# Substitutions in a minibinder against a DUF2007 domain-containing protein

The target was a DUF2007 domain-containing protein from Terriglobia.

Target sequence: MKQAPAYFEGKEAVLVYIAKKLKDALRLEEIFTAAGLDYGVEADEYRGGVIFRSVRAGAFFYVLPENVEPACEIMRVNNYKPYLGEAPTV

Starting binder: QNRMFKYNRRIILRALGRSPRYREEYETVRRFFAENEEVIAGPPSPPPPELTHVDFSEVLNDPALALKYFRIARAAILRARAERARAAQ

The predicted pose of the binder on its target:
């Protein structure tokens, strides 16, 4: 289920995916929700190795550490690639 | 949740806030989103078709485009607000 930021207060939030387009973000939300996965998501900025004037943005998907492996499995089955700074594998 | 409105709010405000030329527009947009927080946090509504193909980075780096999408999002938020008001009667 999609969780508010307060869900992650006092807990580690592991980034598992960055959706670059609104359509992809909305689809992944549907996939995670249908799978019963607890996740957070917010729009934010990131730098892709370019200068300050060319920043990137996306929808950042987070899970608790215990949900990293399930989230990655769900993503892999649906042809989503986990973020490059991947959470530790079990 | 009205997750489409939250995504648009965040990116539009960042695009406008990064440009001093758009300071007045930033404040107008910020106030509109603040005044309509209850709609944004409320039940989900279908995304406006014009927004389904939004590239977050394209909007972030183009304040004029951000204003275009703000106007589309504003119309959708006002429509949702009117629908909620009718349902409450």
């Amino acid at each position: 289920m999609k969780q508010a930021p307060a869900y992650f207060e006092g807990k580690e939030a592991v980034l598992v995916y960055i959706a670059k387009k609104l359509k992809d973000a909305l689809r992944l939300e549907e996939i995670f929700t249908a799978a019963g996965l607890d996740y957070g998501v917010e729009a934010d900025e990131y730098r892709g190795g370019v200068i300050f004037r060319s920043v990137r943005a996306g929808a950042f998907f987070y899970v608790l550490p215990e949900n990293v492996e399930p989230a990655c499995e769900i993503m892999r089955v649906n042809n989503y690639k986990p973020y490059l700074g991947e959470a530790p594998t079990v | 949740q009205n997750r489409m409105f939250k995504y648009n709010r965040r990116i539009i405000l960042r695009a406008l806030g990064r440009s001093p030329r758009y300071r007045e527009e930033y404040e107008t947009v910020r106030r509109f989103f603040a005044e309509n927080e209850e709609v944004i946090a409320g039940p989900p509504s279908p995304p406006p078709p014009e927004l389904t193909h939004v590239d977050f980075s394209e909007v972030l780096n183009d304040p004029a485009l951000a204003l275009k999408y703000f106007r589309i999002a504003r119309a959708a938020i006002l429509r949702a607000r009117a629908e909620r008001a009718r349902a409450a009667q």

All structures and outcomes here are computed predictions, untested by experiment.

## Round 1: F56L

F56L reduced predicted target engagement relative to the reference, the best design so far, which was initially the starting binder. In binder helix 3, F56 had rested against target residues A19 to L22 and A57 to A59. The variant could not be placed reliably on the target. Leucine is hydrophobic too, but probably could not span both stretches as the ring had.

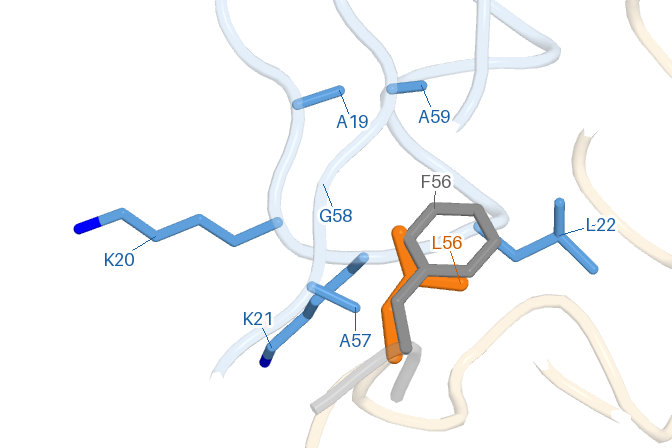
F56L beside target A19 to L22 and A57 to A59, with the old side chain gray, the new one orange and target residues blue. The close-ups each come from a single predicted structure, whose polar contacts are dashed; only those that persist from model to model count as bonds in the text.

## Round 2: L60K and N61I

With L60K and N61I, the complex was predicted to be less stable. In helix 3, binder L60 had touched target E45 and V55, while binder N61 had hydrogen-bonded to the V55 backbone. The variant's position was uncertain. Lysine puts charge into a packing site and isoleucine's side chain cannot hydrogen-bond, so either could have been responsible.

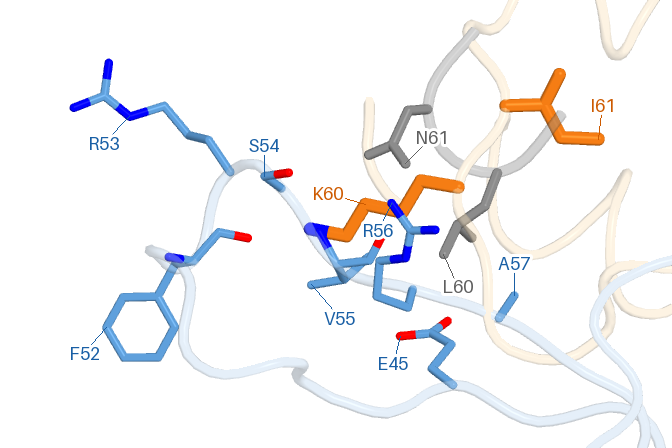
L60K and N61I laid onto the reference pose, near target E45 and F52 to A57.

## Round 3: I11D

Versus the reference, I11D was predicted to bind worse. I11, in binder helix 1, had only grazed target A43 and A57, yet the variant had no clear binding mode. A carboxylate may be costly beside two alanines, or it may have disturbed the binder's own packing.

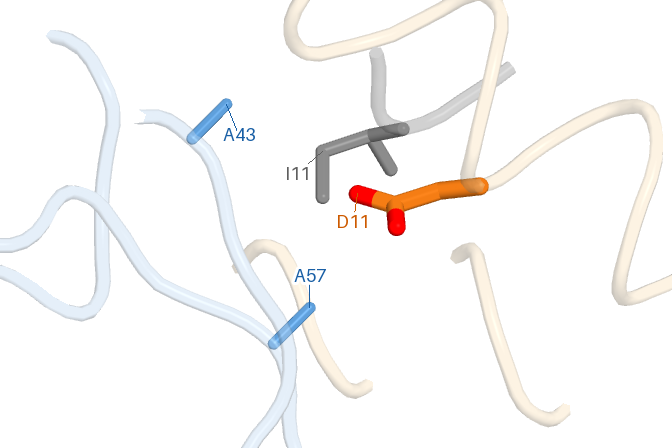
I11D beside target A43 and A57.

## Round 4: R14Y

R14Y lowered modelled engagement. In helix 1, binder R14 had lain against target E45 and formed a salt bridge with it. No dependable arrangement emerged with tyrosine, plausibly because a neutral ring cannot replace that charge pairing.

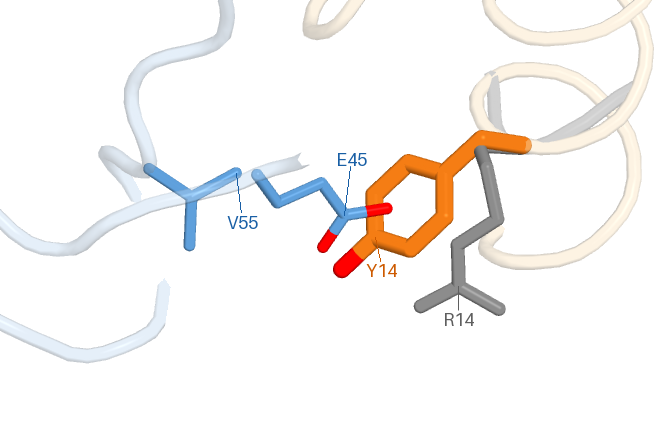
R14Y laid onto the reference pose, near target E45 and V55.

## Round 5: F56W and N61M

Once the binder acquired F56W and N61M, the computed complex was less stable, and its geometry was uncertain. Tryptophan may have been too bulky for the space between target L22 and A57, while methionine lacks the amide that had bonded to the backbone of target V55. The two effects could not be separated.

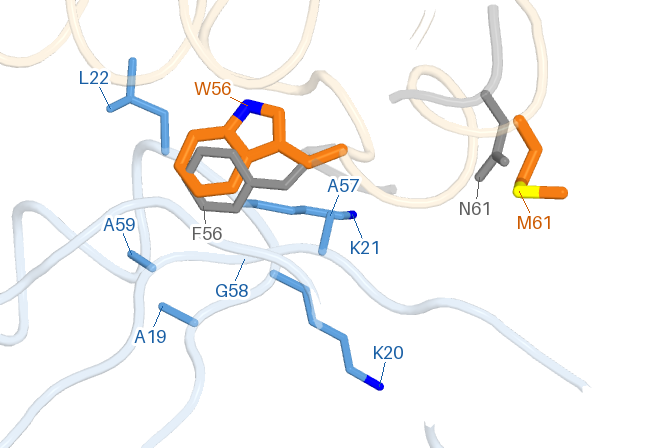
F56W and N61M, shown with target A19 to L22 and A57 to A59.

## Round 6: F56M

Compared with the reference, F56M was expected to bind worse. Methionine is long, flexible and nonpolar, but it gave no trustworthy placement either. Together with leucine, it suggested that the site around target K20 and G58 favored a flat phenyl ring over hydrophobicity alone.

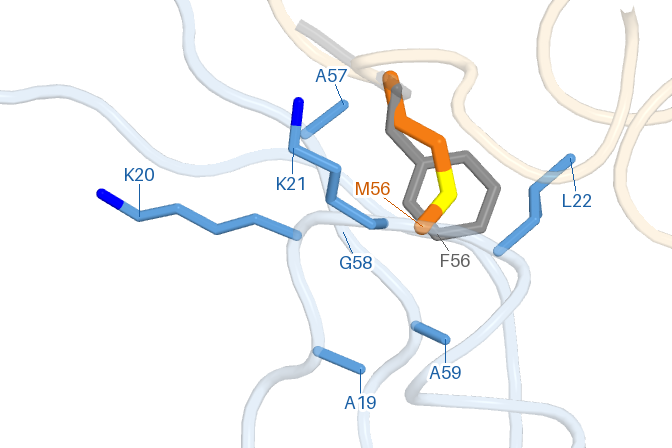
F56M beside target A19 to L22 and A57 to A59.

## Round 7: R3S

R3S greatly improved predicted engagement, and the variant replaced the starting binder as the reference. Near the beginning of helix 1, binder R3 had leaned on target E29 and formed a salt bridge with it. S3 instead hydrogen-bonded to both target K2 and E29, and binder F56 gained contact with target A25. A small neutral hydroxyl may suit this mixed-charge spot, where arginine could repel K2.

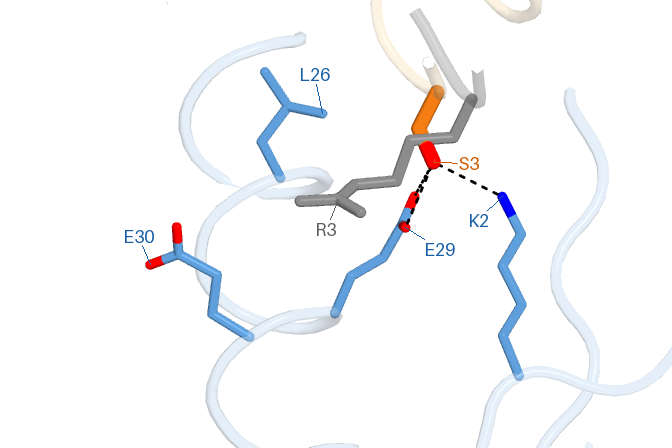
R3S among target K2, L26, E29 and E30.

## Round 8: H53D

With H53D, the complex was predicted to be about as stable as before, and the substitution was not kept. Binder loop residue H53 had scarcely reached target K23, whereas D53 formed a salt bridge with it. Exposed ion pairs often gain little over separate hydration, which may have applied here.

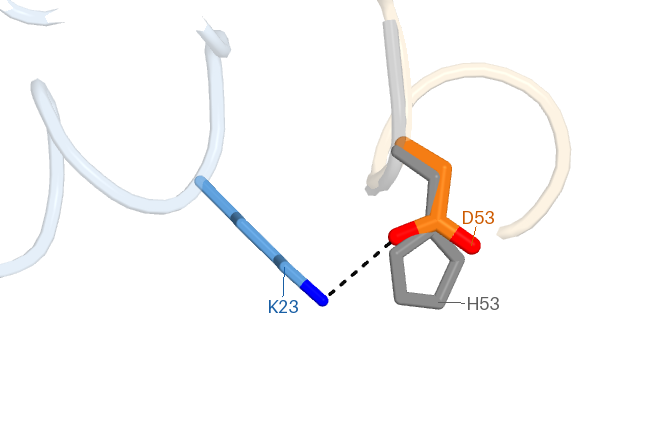
H53D beside target K23.

## Round 9: D55P

Versus the reference, D55P bound worse in the prediction. Both versions of this binder loop residue only brushed target K20 and K21, and the losses lay next door. Binder V54 lost its backbone hydrogen bond and packing with target L22, and binder F56 lost target A25. Proline's constrained backbone probably bent the loop out of register.

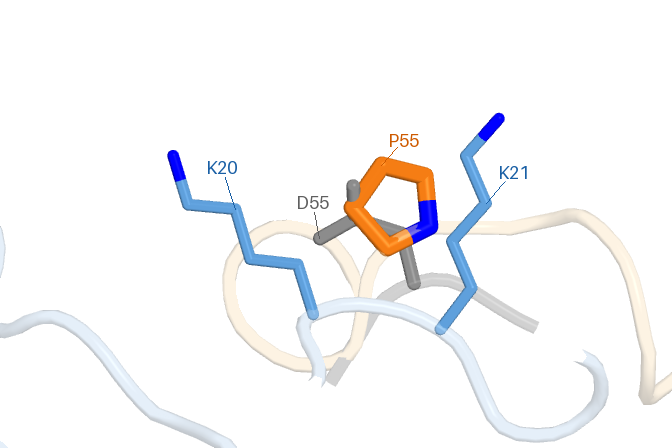
D55P beside target K20 and K21.

## Round 10: R14Y and R18Y

R14Y with R18Y sharply reduced computed engagement. On binder helix 1, R14 had formed salt bridges with target D44 and E45, while R18 had paired with target E45 and touched target V55. The variant had no reliable placement, consistent with stripping two positive charges from opposite an acidic patch. R18Y's own share was unknown.

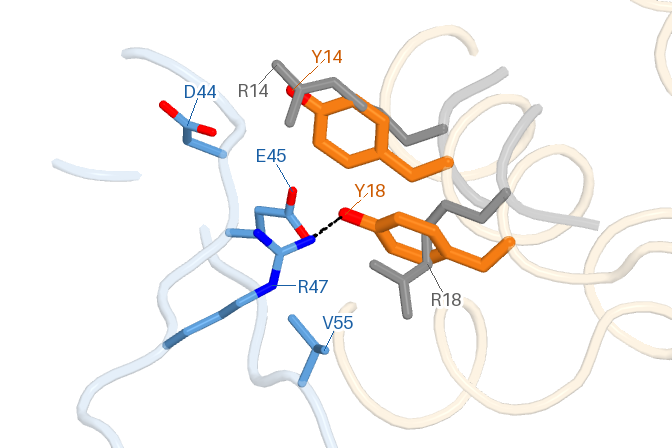
R14Y and R18Y near target D44, E45, R47 and V55.

## Round 11: Y7V

When the binder took on Y7V, the modelled complex became less stable. From helix 1, Y7 had contacted target L22, A25, L26, E29, V41 and A59 and hydrogen-bonded to E29. Valine reached only target A43, and binder M4, V54 and F56 also lost packing. It seemed too short to fill this largely nonpolar site between the target's helix and strands.

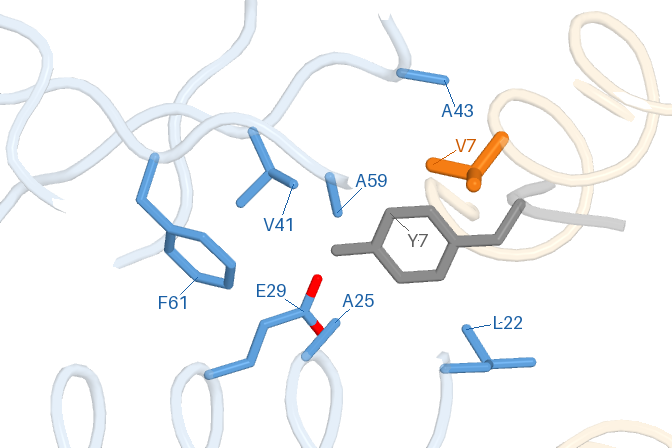
Y7V among target L22, A25, E29, V41, A43, A59 and F61.

## Round 12: F56L

Against the reference, which now carried S3, F56L was predicted to bind far worse. L56 kept the backbone hydrogen bond to target K20 and still touched K20, A57 and G58, but lost target A19, K21, L22, A25 and A59. Binder V54 also lost its packing against target L22. This supported the inference that the ring's breadth mattered.

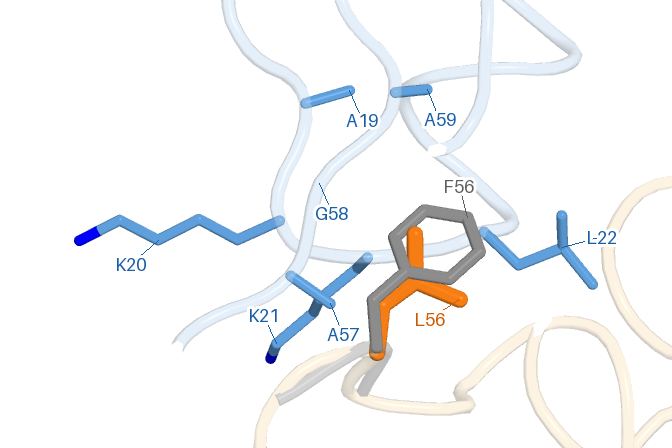
F56L with target A19 to L22 and A57 to A59.

## Round 13: D55W

D55W caused a large drop in predicted engagement. Binder D55 had made only glancing contact with target K20 and K21, so lost contacts did not explain why the variant's placement became uncertain. Aspartate may have supported the loop's shape or complemented those lysines at a distance, roles that both tryptophan and proline could disrupt.

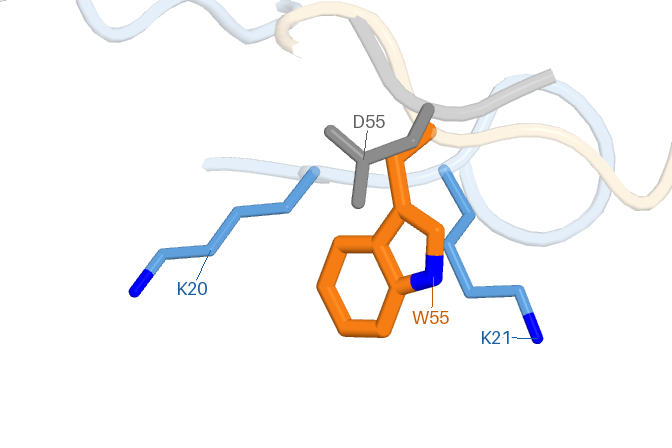
D55W beside target K20 and K21.

## Round 14: R10E and T52L

With R10E and T52L, the complex was predicted to be more stable, and both entered the reference. In binder helix 1, E10 still lay against target A43 but lacked R10's hydrogen bond to that residue's backbone. In the binder loop, T52's backbone hydrogen bond with target K23 gave way to slight contact, and binder F56 lost target A25. These losses did not explain the gain, and neither substitution could be credited alone.

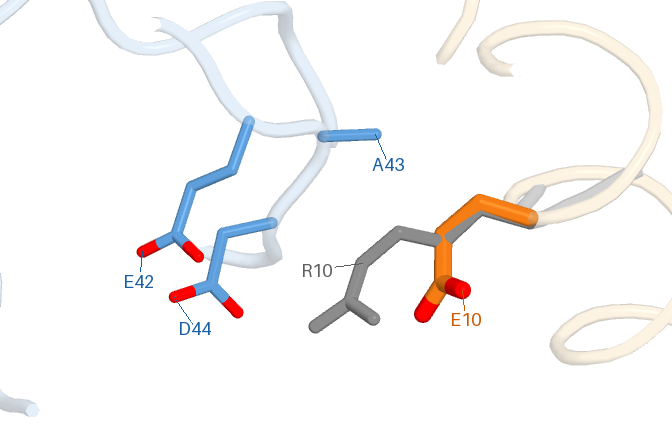
R10E near target E42, A43 and D44.

## Round 15: N8L

Versus the reference, N8L was predicted to bind better, and it was carried forward. Both side chains only skimmed target L22, so their contacts offered no explanation. Leucine favors helices more than asparagine does and may have steadied binder helix 1.

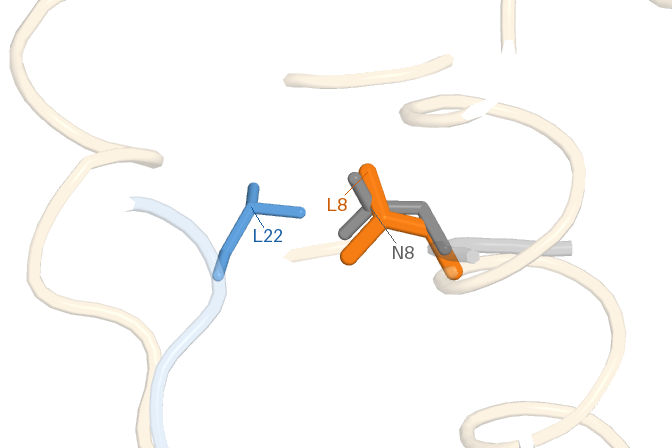
N8L beside target L22.

## Round 16: V54A

V54A left modelled engagement comparable to the reference and was not retained. In the binder loop, alanine gave up valine's packing against target L22 but preserved the backbone hydrogen bond to it, while binder F56 regained target A25. The backbone appeared to matter more here than side-chain bulk.

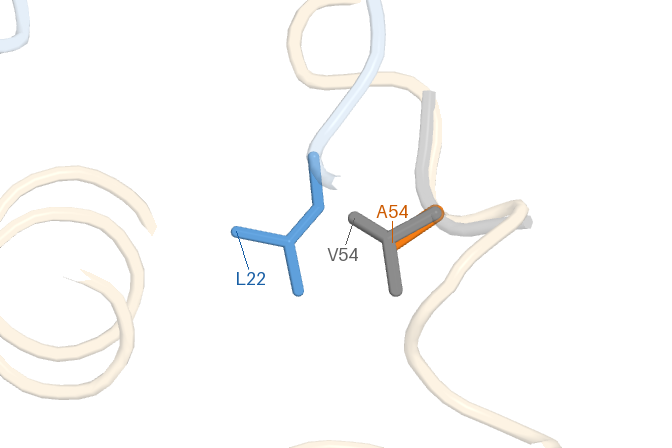
V54A beside target L22.

## Round 17: V54Q and S57W

After V54Q and S57W, the computed complex was far less stable. Binder Q54 lost both the backbone bond and the packing with target L22. In binder helix 3, W57 rested against target A57 without S57's hydrogen bond to its backbone. Binder R14 and L60 also lost packing, and binder N61 lost its bond to target V55. Either larger side chain might have pushed the surfaces apart.

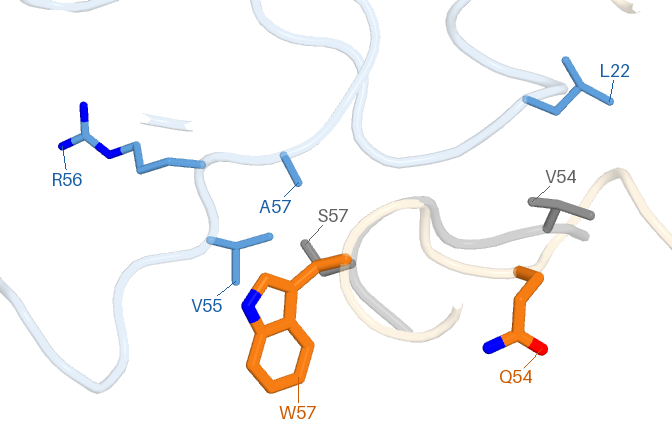
V54Q and S57W near target L22, V55, R56 and A57.

## Round 18: Y7F and V54A

Versus the reference, Y7F with V54A was predicted to bind about equally well, so the reference stood. Binder F7 lost the hydrogen bond to target E29 and contact with target L26 but kept the ring's other partners. Binder A54 again held its backbone bond, and binder F56 gained target A25 and A59. Since V54A alone had been neutral, Y7's ring probably mattered more than its hydroxyl.

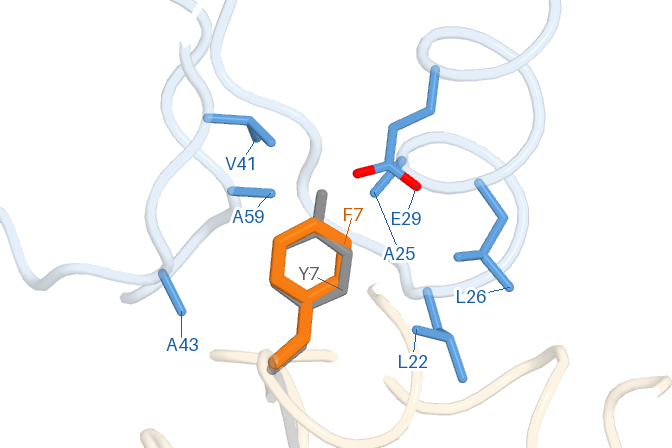
Y7F among target L22, A25, L26, E29, V41, A43 and A59.

## The design with R3S, N8L, R10E and T52L

The best design carried these four substitutions and was predicted to bind far better than the starting binder. Its interface was modelled with confidence, and the backbone hydrogen bond from binder position 52 to target K23 was present again.

Final binder: QNSMFKYLREIILRALGRSPRYREEYETVRRFFAENEEVIAGPPSPPPPELLHVDFSEVLNDPALALKYFRIARAAILRARAERARAAQ

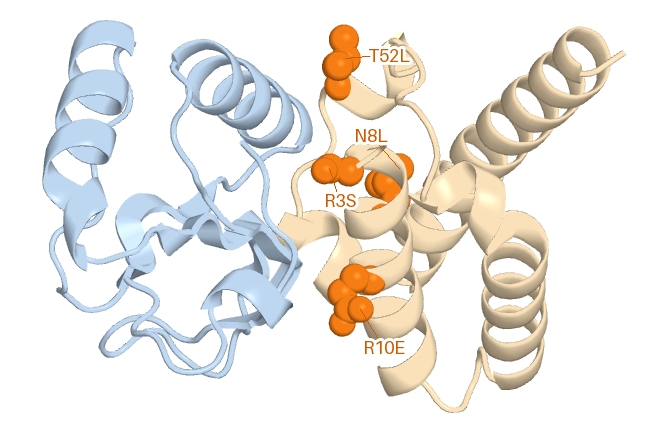
The whole final complex, with the target pale blue, the binder pale orange and side chains differing from the start as orange spheres.

## What this target wanted from a binder

The predictions favored two aromatic anchors on the binder: phenylalanine at 56, between the target stretches around K20 and G58, and tyrosine or phenylalanine at 7, against target L22, A25 and V41. They preferred serine to arginine at binder position 3, beside target K2 and E29, and arginine to tyrosine at 14, opposite target D44 and E45. Nonpolar residues suited binder positions 8 and 11, while E10 and L52 were supported only as a pair.

The favored designs also kept hydrogen bonds to the target's backbone, from the binder's main chain at 54 and 56 and from S57 and N61, with valine or alanine at 54. The predictions argued against aliphatic replacements for either anchor, aspartate at 11, and proline or tryptophan at 55, and against the combinations L60K with N61I and V54Q with S57W.